A nanobody against ribosomal protein bL21

The nanobody covered a stretch of β-strands and an adjoining loop on large ribosomal subunit protein bL21 from the PVC group of bacteria, a surface of hydrophobic side chains bordered by arginines. All the complexes here were models, and every binding outcome was a prediction drawn from them, not a measurement.

Target: METYAIVTAGGRQFRVTTGMVLDVDRLAEKPGKKVTLGPVLAGRGKGGFEVGRPELKGAKVMAEVVGPVRGKKVISYKFKRRKGYHRKIGHRQDLTRLKITEIKLNGA

Starting nanobody: QVQLQESGGGLVQPGGSLRLSCAASGDISSILSMGWYRQSPGKQRELVATIFKIGVIEHVYSVKGRFTISRENAKNAWYLQMNSLKPEDTGVYYCHALLNSYGGSWGQGTQVTVSS

Predicted starting complex, target first:
Amino acid sequence: METYAIVTAGGRQFRVTTGMVLDVDRLAEKPGKKVTLGPVLAGRGKGGFEVGRPELKGAKVMAEVVGPVRGKKVISYKFKRRKGYHRKIGHRQDLTRLKITEIKLNGA
Amino acid sequence: QVQLQESGGGLVQPGGSLRLSCAASGDISSILSMGWYRQSPGKQRELVATIFKIGVIEHVYSVKGRFTISRENAKNAWYLQMNSLKPEDTGVYYCHALLNSYGGSWGQGTQVTVSS
């Protein structure tokens, strides 16, 4: 049976499996460092599916930092003007790319 | 805050079908997942099925293939379609919203009785 978890990161939910790559809000860790994601909301392992109330305590999703990435550029062309200035405001999410290395669903 | 109201329970013969509905009001965007739970007499509430905001669905083994959880976004409603009902499915069915903060919210429950 495929092991997976549902984690939150940066206000979003992700269904993750070992080996999956995902992009989260920027973390301070450098490429090669290991990090733990969470909270974990639910997961499926050998013992079946478990769901937290609200989080699945004891569960851990571990990942390795692949490196920094820039997200999709969000440009606000409108338009709080200030006294005749027209200003293009570019805003890009700073993200960190992770590779999921391990999913532990053992709460006890 | 989120308020939940279940409906659709009743008395049905073995092999029959029911559809439960869970209507939600309040801060719908705070709901991370909706679950259906049931409580048989003398037992603790147990998960039956859950659907996450991102669309992941799980059913417990005892109802897999017979029950289907679903969501209708336009009505802020979640459903549990129950087919091939058995006497052991008898119990009070609750919906439970898992929320972004402060845990979750329960409905008041709806009785399902499967009897010949």
């Amino acid at each position: 049976m495929e092991t997976y978890a549902i984690v939150t990161a940066g206000g979003r939910q992700f269904r993750v499996t070992t080996g999956m790559v995902l992009d989260v809000d920027r973390l301070a860790e450098k490429p090669g460092k290991k990090v733990t994601l969470g909270p974990v909301l639910a997961g499926r392992g050998k013992g079946g599916f478990e769901v937290g109330r609200p989080e699945l305590k004891g569960a851990k999703v571990m990942a390795e930092v692949v490196g920094p990435v820039r997200g999709k550029k969000v440009i606000s062309y409108k338009f709080k003007r200030r006294k005749g200035y027209h200003r293009k405001i570019g805003h890009r999410q700073d993200l960190t790319r992770l590779k999921i290395t391990e999913i532990k669903l053992n709460g006890a | 805050q989120v308020q939940l109201q279940e409906s659709g329970g009743g008395l049905v013969q073995p092999g029959g079908s029911l559809r439960l509905s869970c209507a939600a009001s309040g801060d719908i965007s705070s709901i991370l997942s909706m679950g259906w739970y049931r409580q048989s007499p003398g037992k603790q509430r147990e998960l039956v099925a859950t659907i996450f905001k991102i669309g992941v669905i799980e059913h417990v083994y005892s109802v897999k293939g017979r029950f289907t959880i679903s969501r209708e976004n336009a009505k802020n409603a979640w459903y549990l379609q129950m087919n091939s009902l058995k006497p052991e499915d008898t119990g009070v069915y609750y919906c439970h919203a898992l929320l972004n903060s402060y845990g979750g919210s329960w409905g008041q429950g709806t009785q399902v009785t499967v009897s010949s």

Residues are numbered sequentially along each chain, not by an antibody scheme. At the start, the binder's CDR2 made most of the contacts, lying against target Tyr4, Ile6, Gln13, Phe14, Arg15, Ala42, Arg44 and Phe49. Binder Leu32 met target Gln13 and Leu41, while binder Tyr37 and Leu98 rested on target Arg53 and Pro54, respectively. Each step made replacements in the template, the best design so far.

Step 1. When lysine in place of Leu98 and methionine in place of Tyr102 were introduced into CDR3, predicted binding improved. Leu98 had only touched target Pro54; lysine also reached Leu41 and hydrogen-bonded to the backbone of Gly52 and Pro54. Methionine lay against target Pro39, Leu41 and Pro54, where tyrosine had made no steady contact. Both flexible chains plausibly helped, and this became the template.

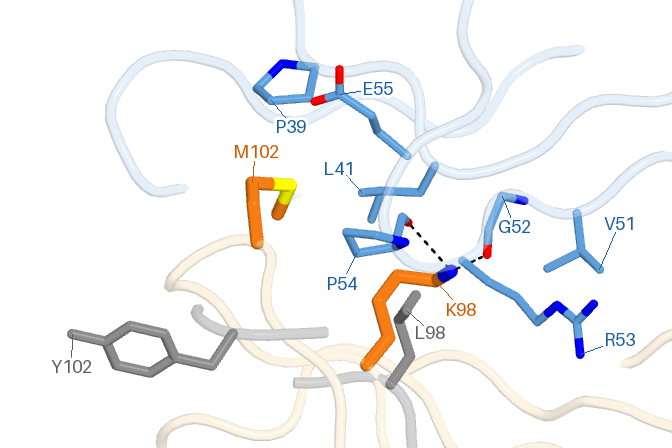
Lysine in place of Leu98 and methionine in place of Tyr102 near target Leu41, Gly52 and Pro54, with old side chains gray, new ones orange and target residues blue. In every panel, a dashed line is a polar contact in that particular model; the text counts only contacts that most of the models share.

Step 2. For tyrosine in place of Phe52 and leucine in place of Glu58, both in CDR2, the model expected binding to fall sharply, and found no reliable pose. Phe52 had nestled among target Ile6, Gln13, Leu41, Ala42 and Phe49, a mostly nonpolar setting that might not accommodate a hydroxyl. Leucine could reproduce neither Glu58's hydrogen bond to target Tyr4 nor its salt bridge with Arg44.

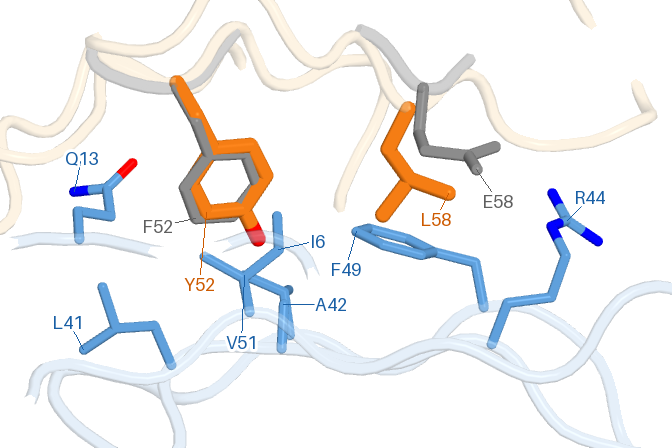
Tyrosine in place of Phe52 and leucine in place of Glu58, overlaid on the template's pose near target Ile6, Arg44 and Phe49.

Step 3. Grafting valine in place of Ile54 and aspartate in place of Gly55 onto the template loosened its predicted grip. Isoleucine had spanned target Gln13, Phe14 and Arg15; the shorter valine kept only Gln13, though it added a backbone hydrogen bond there. Position 55 made no steady contact either way, and binder Trp106 lost touch with target Arg53. The reduced packing may explain the decline.

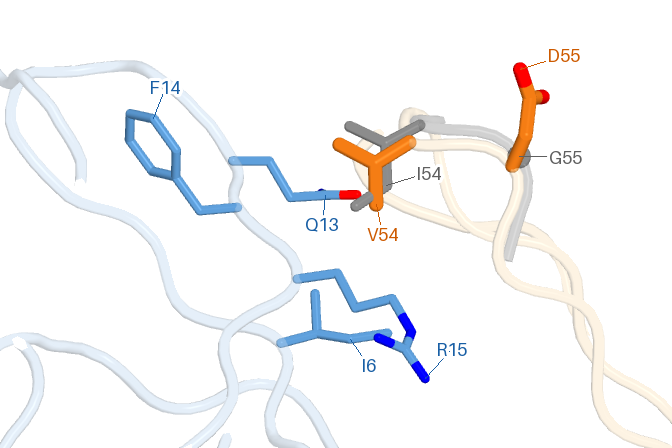
Valine in place of Ile54 and aspartate in place of Gly55, beside target Gln13, Phe14 and Arg15.

Step 4. Arginine in place of Lys98, with serine in place of Gly103, left predicted binding essentially unchanged. Arginine kept lysine's contacts and added a hydrogen bond to the backbone of target Leu41, while serine, like glycine, only grazed Pro54. Either long, basic side chain seemed to suit position 98, and the template stood.

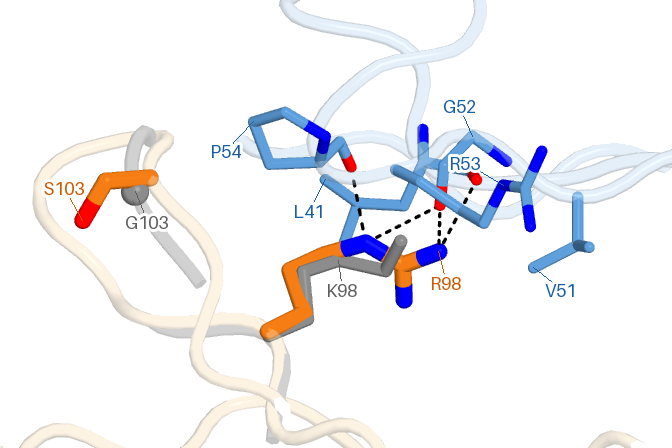
Arginine in place of Lys98 and serine in place of Gly103, near target Leu41, Gly52 and Pro54.

Step 5. Taken together, leucine in place of Phe52 and asparagine in place of Ile54 appeared to disfavor binding strongly, leaving the model unable to place the nanobody with confidence. The pair removed the ring beside target Ile6 and Phe49 and put a polar amide where isoleucine had met Phe14. Either could have undermined CDR2's packing.

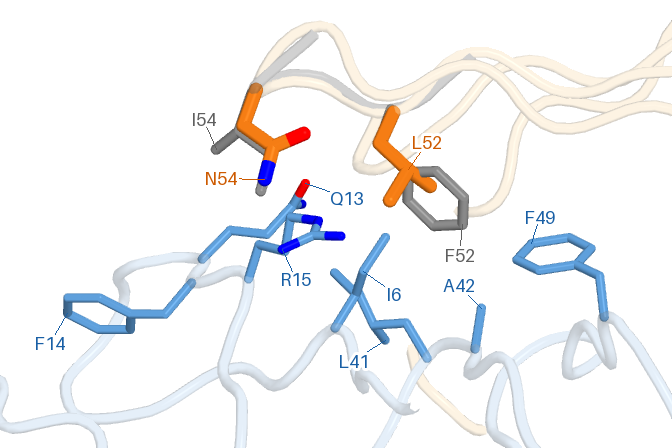
Leucine in place of Phe52 and asparagine in place of Ile54, overlaid on the template's pose near target Ile6, Phe14 and Phe49.

Step 6. When tyrosine in place of Val56 and proline in place of Gly103 were introduced, predicted binding was greatly weakened and the docking became uncertain. Valine had fitted against target Tyr4, Ile6 and Arg15, perhaps with no room for a ring. Gly103 had hardly touched the target, but proline could have distorted CDR3.

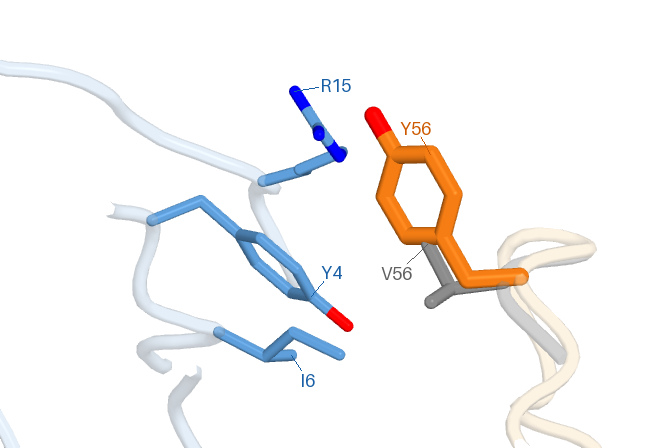
Tyrosine in place of Val56, overlaid on the template's pose beside target Tyr4, Ile6 and Arg15.

Step 7. For arginine in place of Val56 and tyrosine in place of Glu58, the model expected a steep fall in binding and gave no trustworthy complex. The pair put positive charge near target Arg15 and removed the partner of Arg44, probably a poor match for this basic edge.

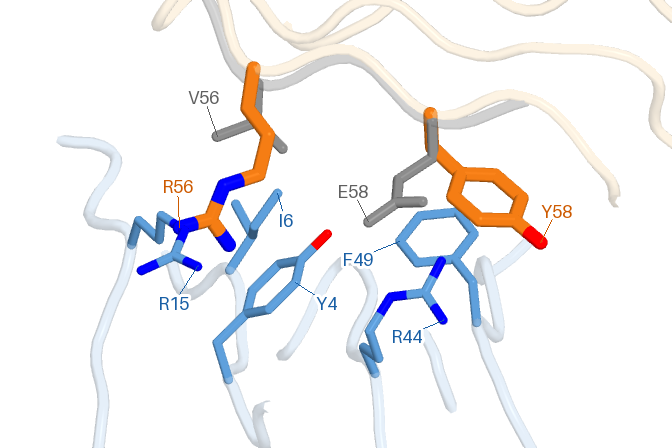
Arginine in place of Val56 and tyrosine in place of Glu58, overlaid on the template's pose near target Tyr4, Arg15 and Arg44.

Step 8. Grafting serine in place of Leu32 and glycine in place of Glu58 onto the template greatly loosened its predicted grip, with no dependable pose. Leu32, in CDR1, had packed against target Leu41 and made a backbone hydrogen bond to Gln13. Serine offered little to pack with, and glycine had no side chain for target Tyr4, Arg44 or Phe49.

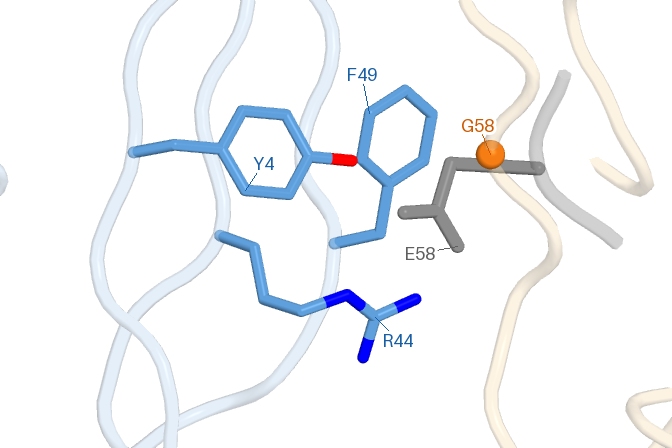
Glycine in place of Glu58, with target Tyr4, Arg44 and Phe49.

Step 9. Aspartate in place of Glu58, with arginine in place of Met102, weakened predicted binding severely and left the pose unresolved. Aspartate kept the charge that paired with target Arg44 but shortened its reach. Arginine brought charge to the nonpolar patch of target Pro39, Leu41 and Pro54. Either might have been responsible.

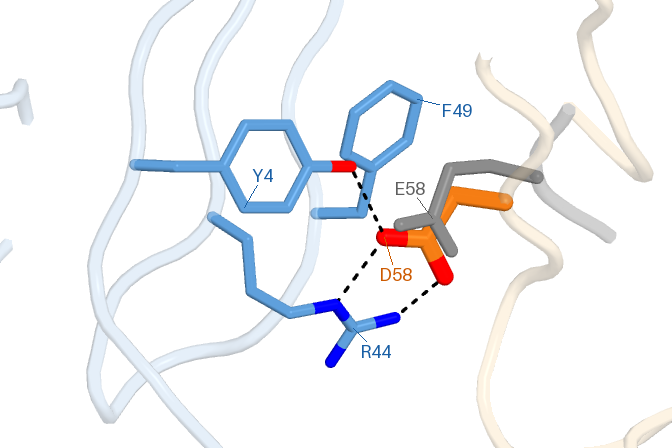
Aspartate in place of Glu58, with target Tyr4, Arg44 and Phe49.

Step 10. Taken together, isoleucine in place of Leu32 and methionine in place of Ile54 appeared to disfavor binding heavily, and no convincing pose emerged. Both stayed hydrophobic, so shape probably mattered, against target Leu41, along Gln13 to Arg15, or within the binder's own loops.

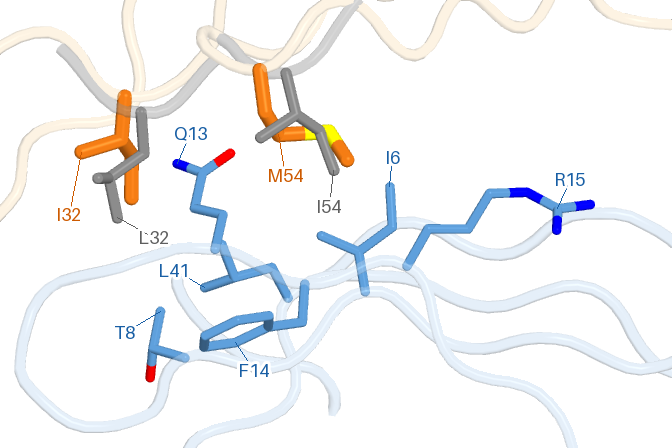
Isoleucine in place of Leu32 and methionine in place of Ile54, near target Gln13, Phe14 and Leu41.

Step 11. When prolines were introduced in place of Ile54 and Glu58, predicted binding was much weaker and the placement unreliable. Besides removing the side chains that met target Phe14 and Arg44, two prolines probably strained the CDR2 backbone.

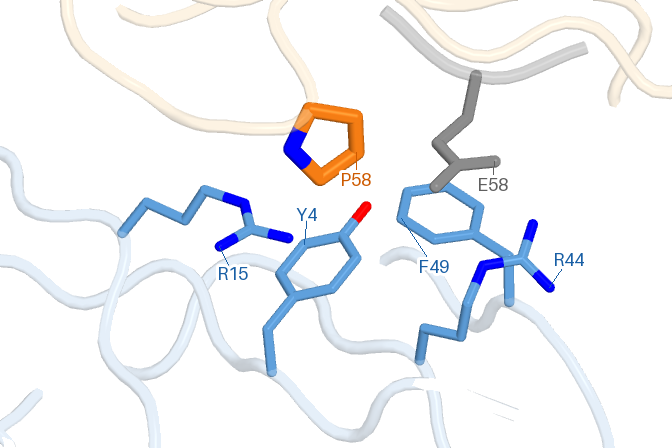
Proline in place of Glu58, overlaid on the template's pose near target Tyr4, Arg44 and Phe49.

Step 12. For glutamate in place of Leu32 and leucine in place of Ile54, the model expected binding to drop steeply and could not settle on a complex. Glutamate would have set a charge against target Leu41, while leucine shifted the branch of the side chain facing Phe14. Their effects could not be separated.

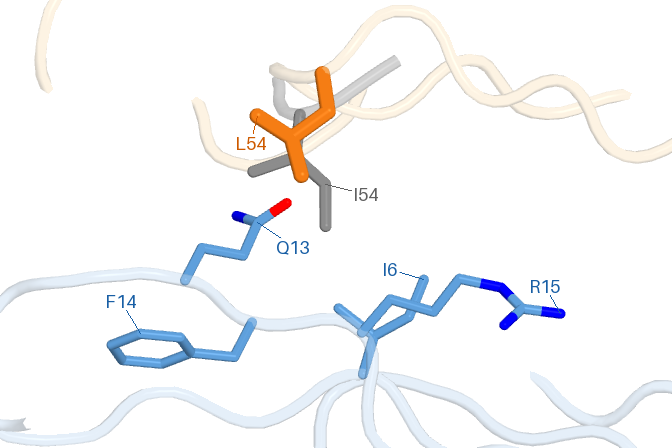
Leucine in place of Ile54, overlaid on the template's pose beside target Gln13, Phe14 and Arg15.

Step 13. Grafting histidine in place of Phe52 and asparagine in place of Lys53 onto the template badly loosened its predicted grip, leaving the pose in doubt. Lys53 had only brushed target Gln13, so the likelier cause was the smaller, more polar ring among Ile6, Leu41 and Ala42.

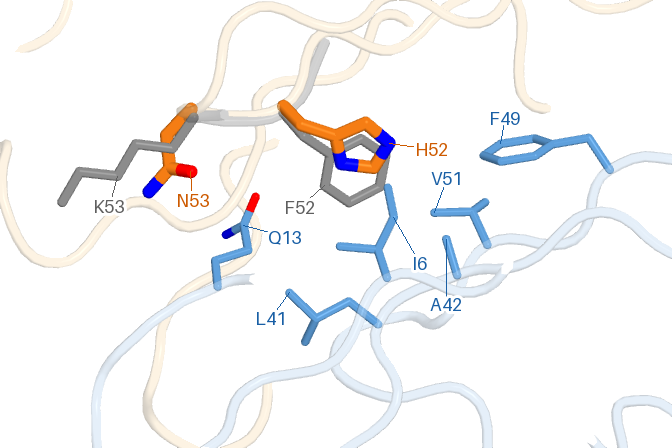
Histidine in place of Phe52 and asparagine in place of Lys53, overlaid on the template's pose near target Ile6, Gln13 and Leu41.

Step 14. Glutamate in place of Lys53, with glutamine in place of Gly104, strengthened predicted binding. Glutamine hydrogen-bonded to the backbone of target Arg53, where glycine had made no steady contact. Glutamate still only brushed target Gln13, though its charge may have suited the basic surface. Binder Phe52 lost its contact with target Phe49, but the pair was carried forward as the template.

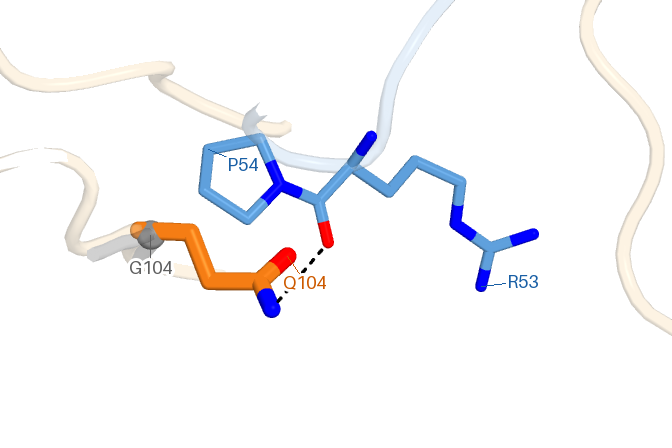
Glutamine in place of Gly104, beside target Arg53 and Pro54.

Step 15. Taken together, aspartate in place of Glu58 and leucine in place of Lys98 appeared to disfavor binding strongly. Aspartate retained the contacts with target Tyr4, Arg44 and Phe49. Leucine still packed against target Leu41 and Pro54 but lost the hydrogen bonds to the Gly52 and Pro54 backbone, a plausible cause. CDR2 also readjusted: Phe52 traded target Gln13 and Leu41 for Phe49, Ile54 lost Arg15, and His59 gained a backbone hydrogen bond to Arg44. Aspartate therefore could not be cleared.

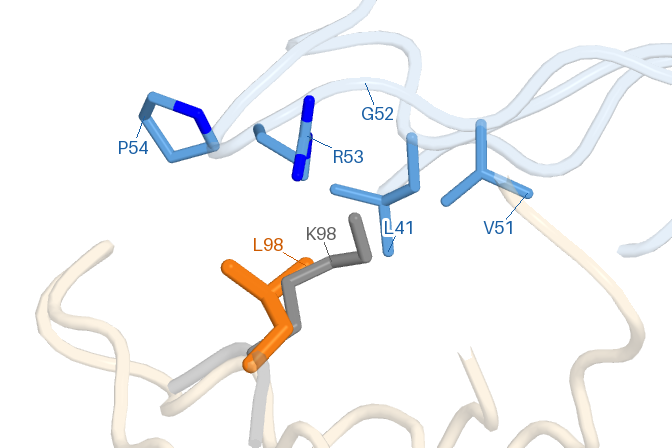
Leucine in place of Lys98, near target Leu41, Gly52 and Pro54.

Step 16. When alanine in place of Ser33 and arginine in place of Asn100 were introduced, predicted binding improved. Neither original residue had steadily touched the target, and nor did alanine, but arginine reached the backbone of target Gly11 with a hydrogen bond that may account for the gain. Binder Phe52 regained target Phe49, while Lys98 packed against Gly52 and gave up its hydrogen bond to Pro54. Both replacements were kept.

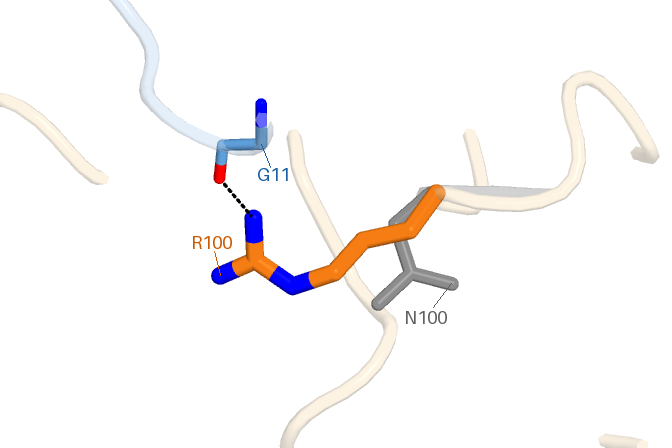
Arginine in place of Asn100, beside target Gly11.

This last template was the best design overall, carrying Ala33, Glu53, Lys98, Arg100, Met102 and Gln104. Its modeled interface was confident, and its predicted binding far better than at the start.

Final nanobody: QVQLQESGGGLVQPGGSLRLSCAASGDISSILAMGWYRQSPGKQRELVATIFEIGVIEHVYSVKGRFTISRENAKNAWYLQMNSLKPEDTGVYYCHAKLRSMGQSWGQGTQVTVSS

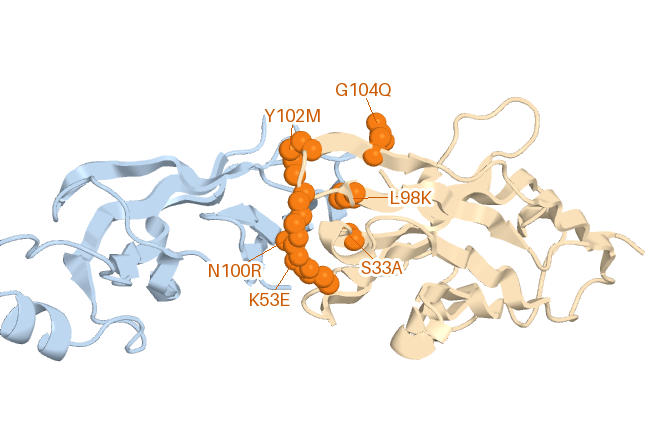
The final complex, with the target pale blue, the binder pale orange and side chains that differ from the start as orange spheres.

Although replacements always came in pairs, the predictions favored a consistent pattern. The target's strands suited closely fitting hydrophobic residues on the binder: Leu32 against target Leu41, Phe52 among Ile6, Ala42 and Phe49, Ile54 along Gln13 to Arg15, and Val56 beside Tyr4. Binder Glu58 supplied the acid for target Tyr4 and Arg44. Every variant that altered one of these five positions fared worse, even with conservative replacements.

The predicted gains came with longer reach from CDR3: lysine or arginine at 98, arginine at 100 and glutamine at 104 hydrogen-bonded to the target's loop backbone, and methionine at 102 covered target Pro39, Leu41 and Pro54. The predictions favored keeping those contacts, and avoiding added charge on the nonpolar patches, extra bulk at 56, prolines in these binding loops and loss of the glutamate at 58.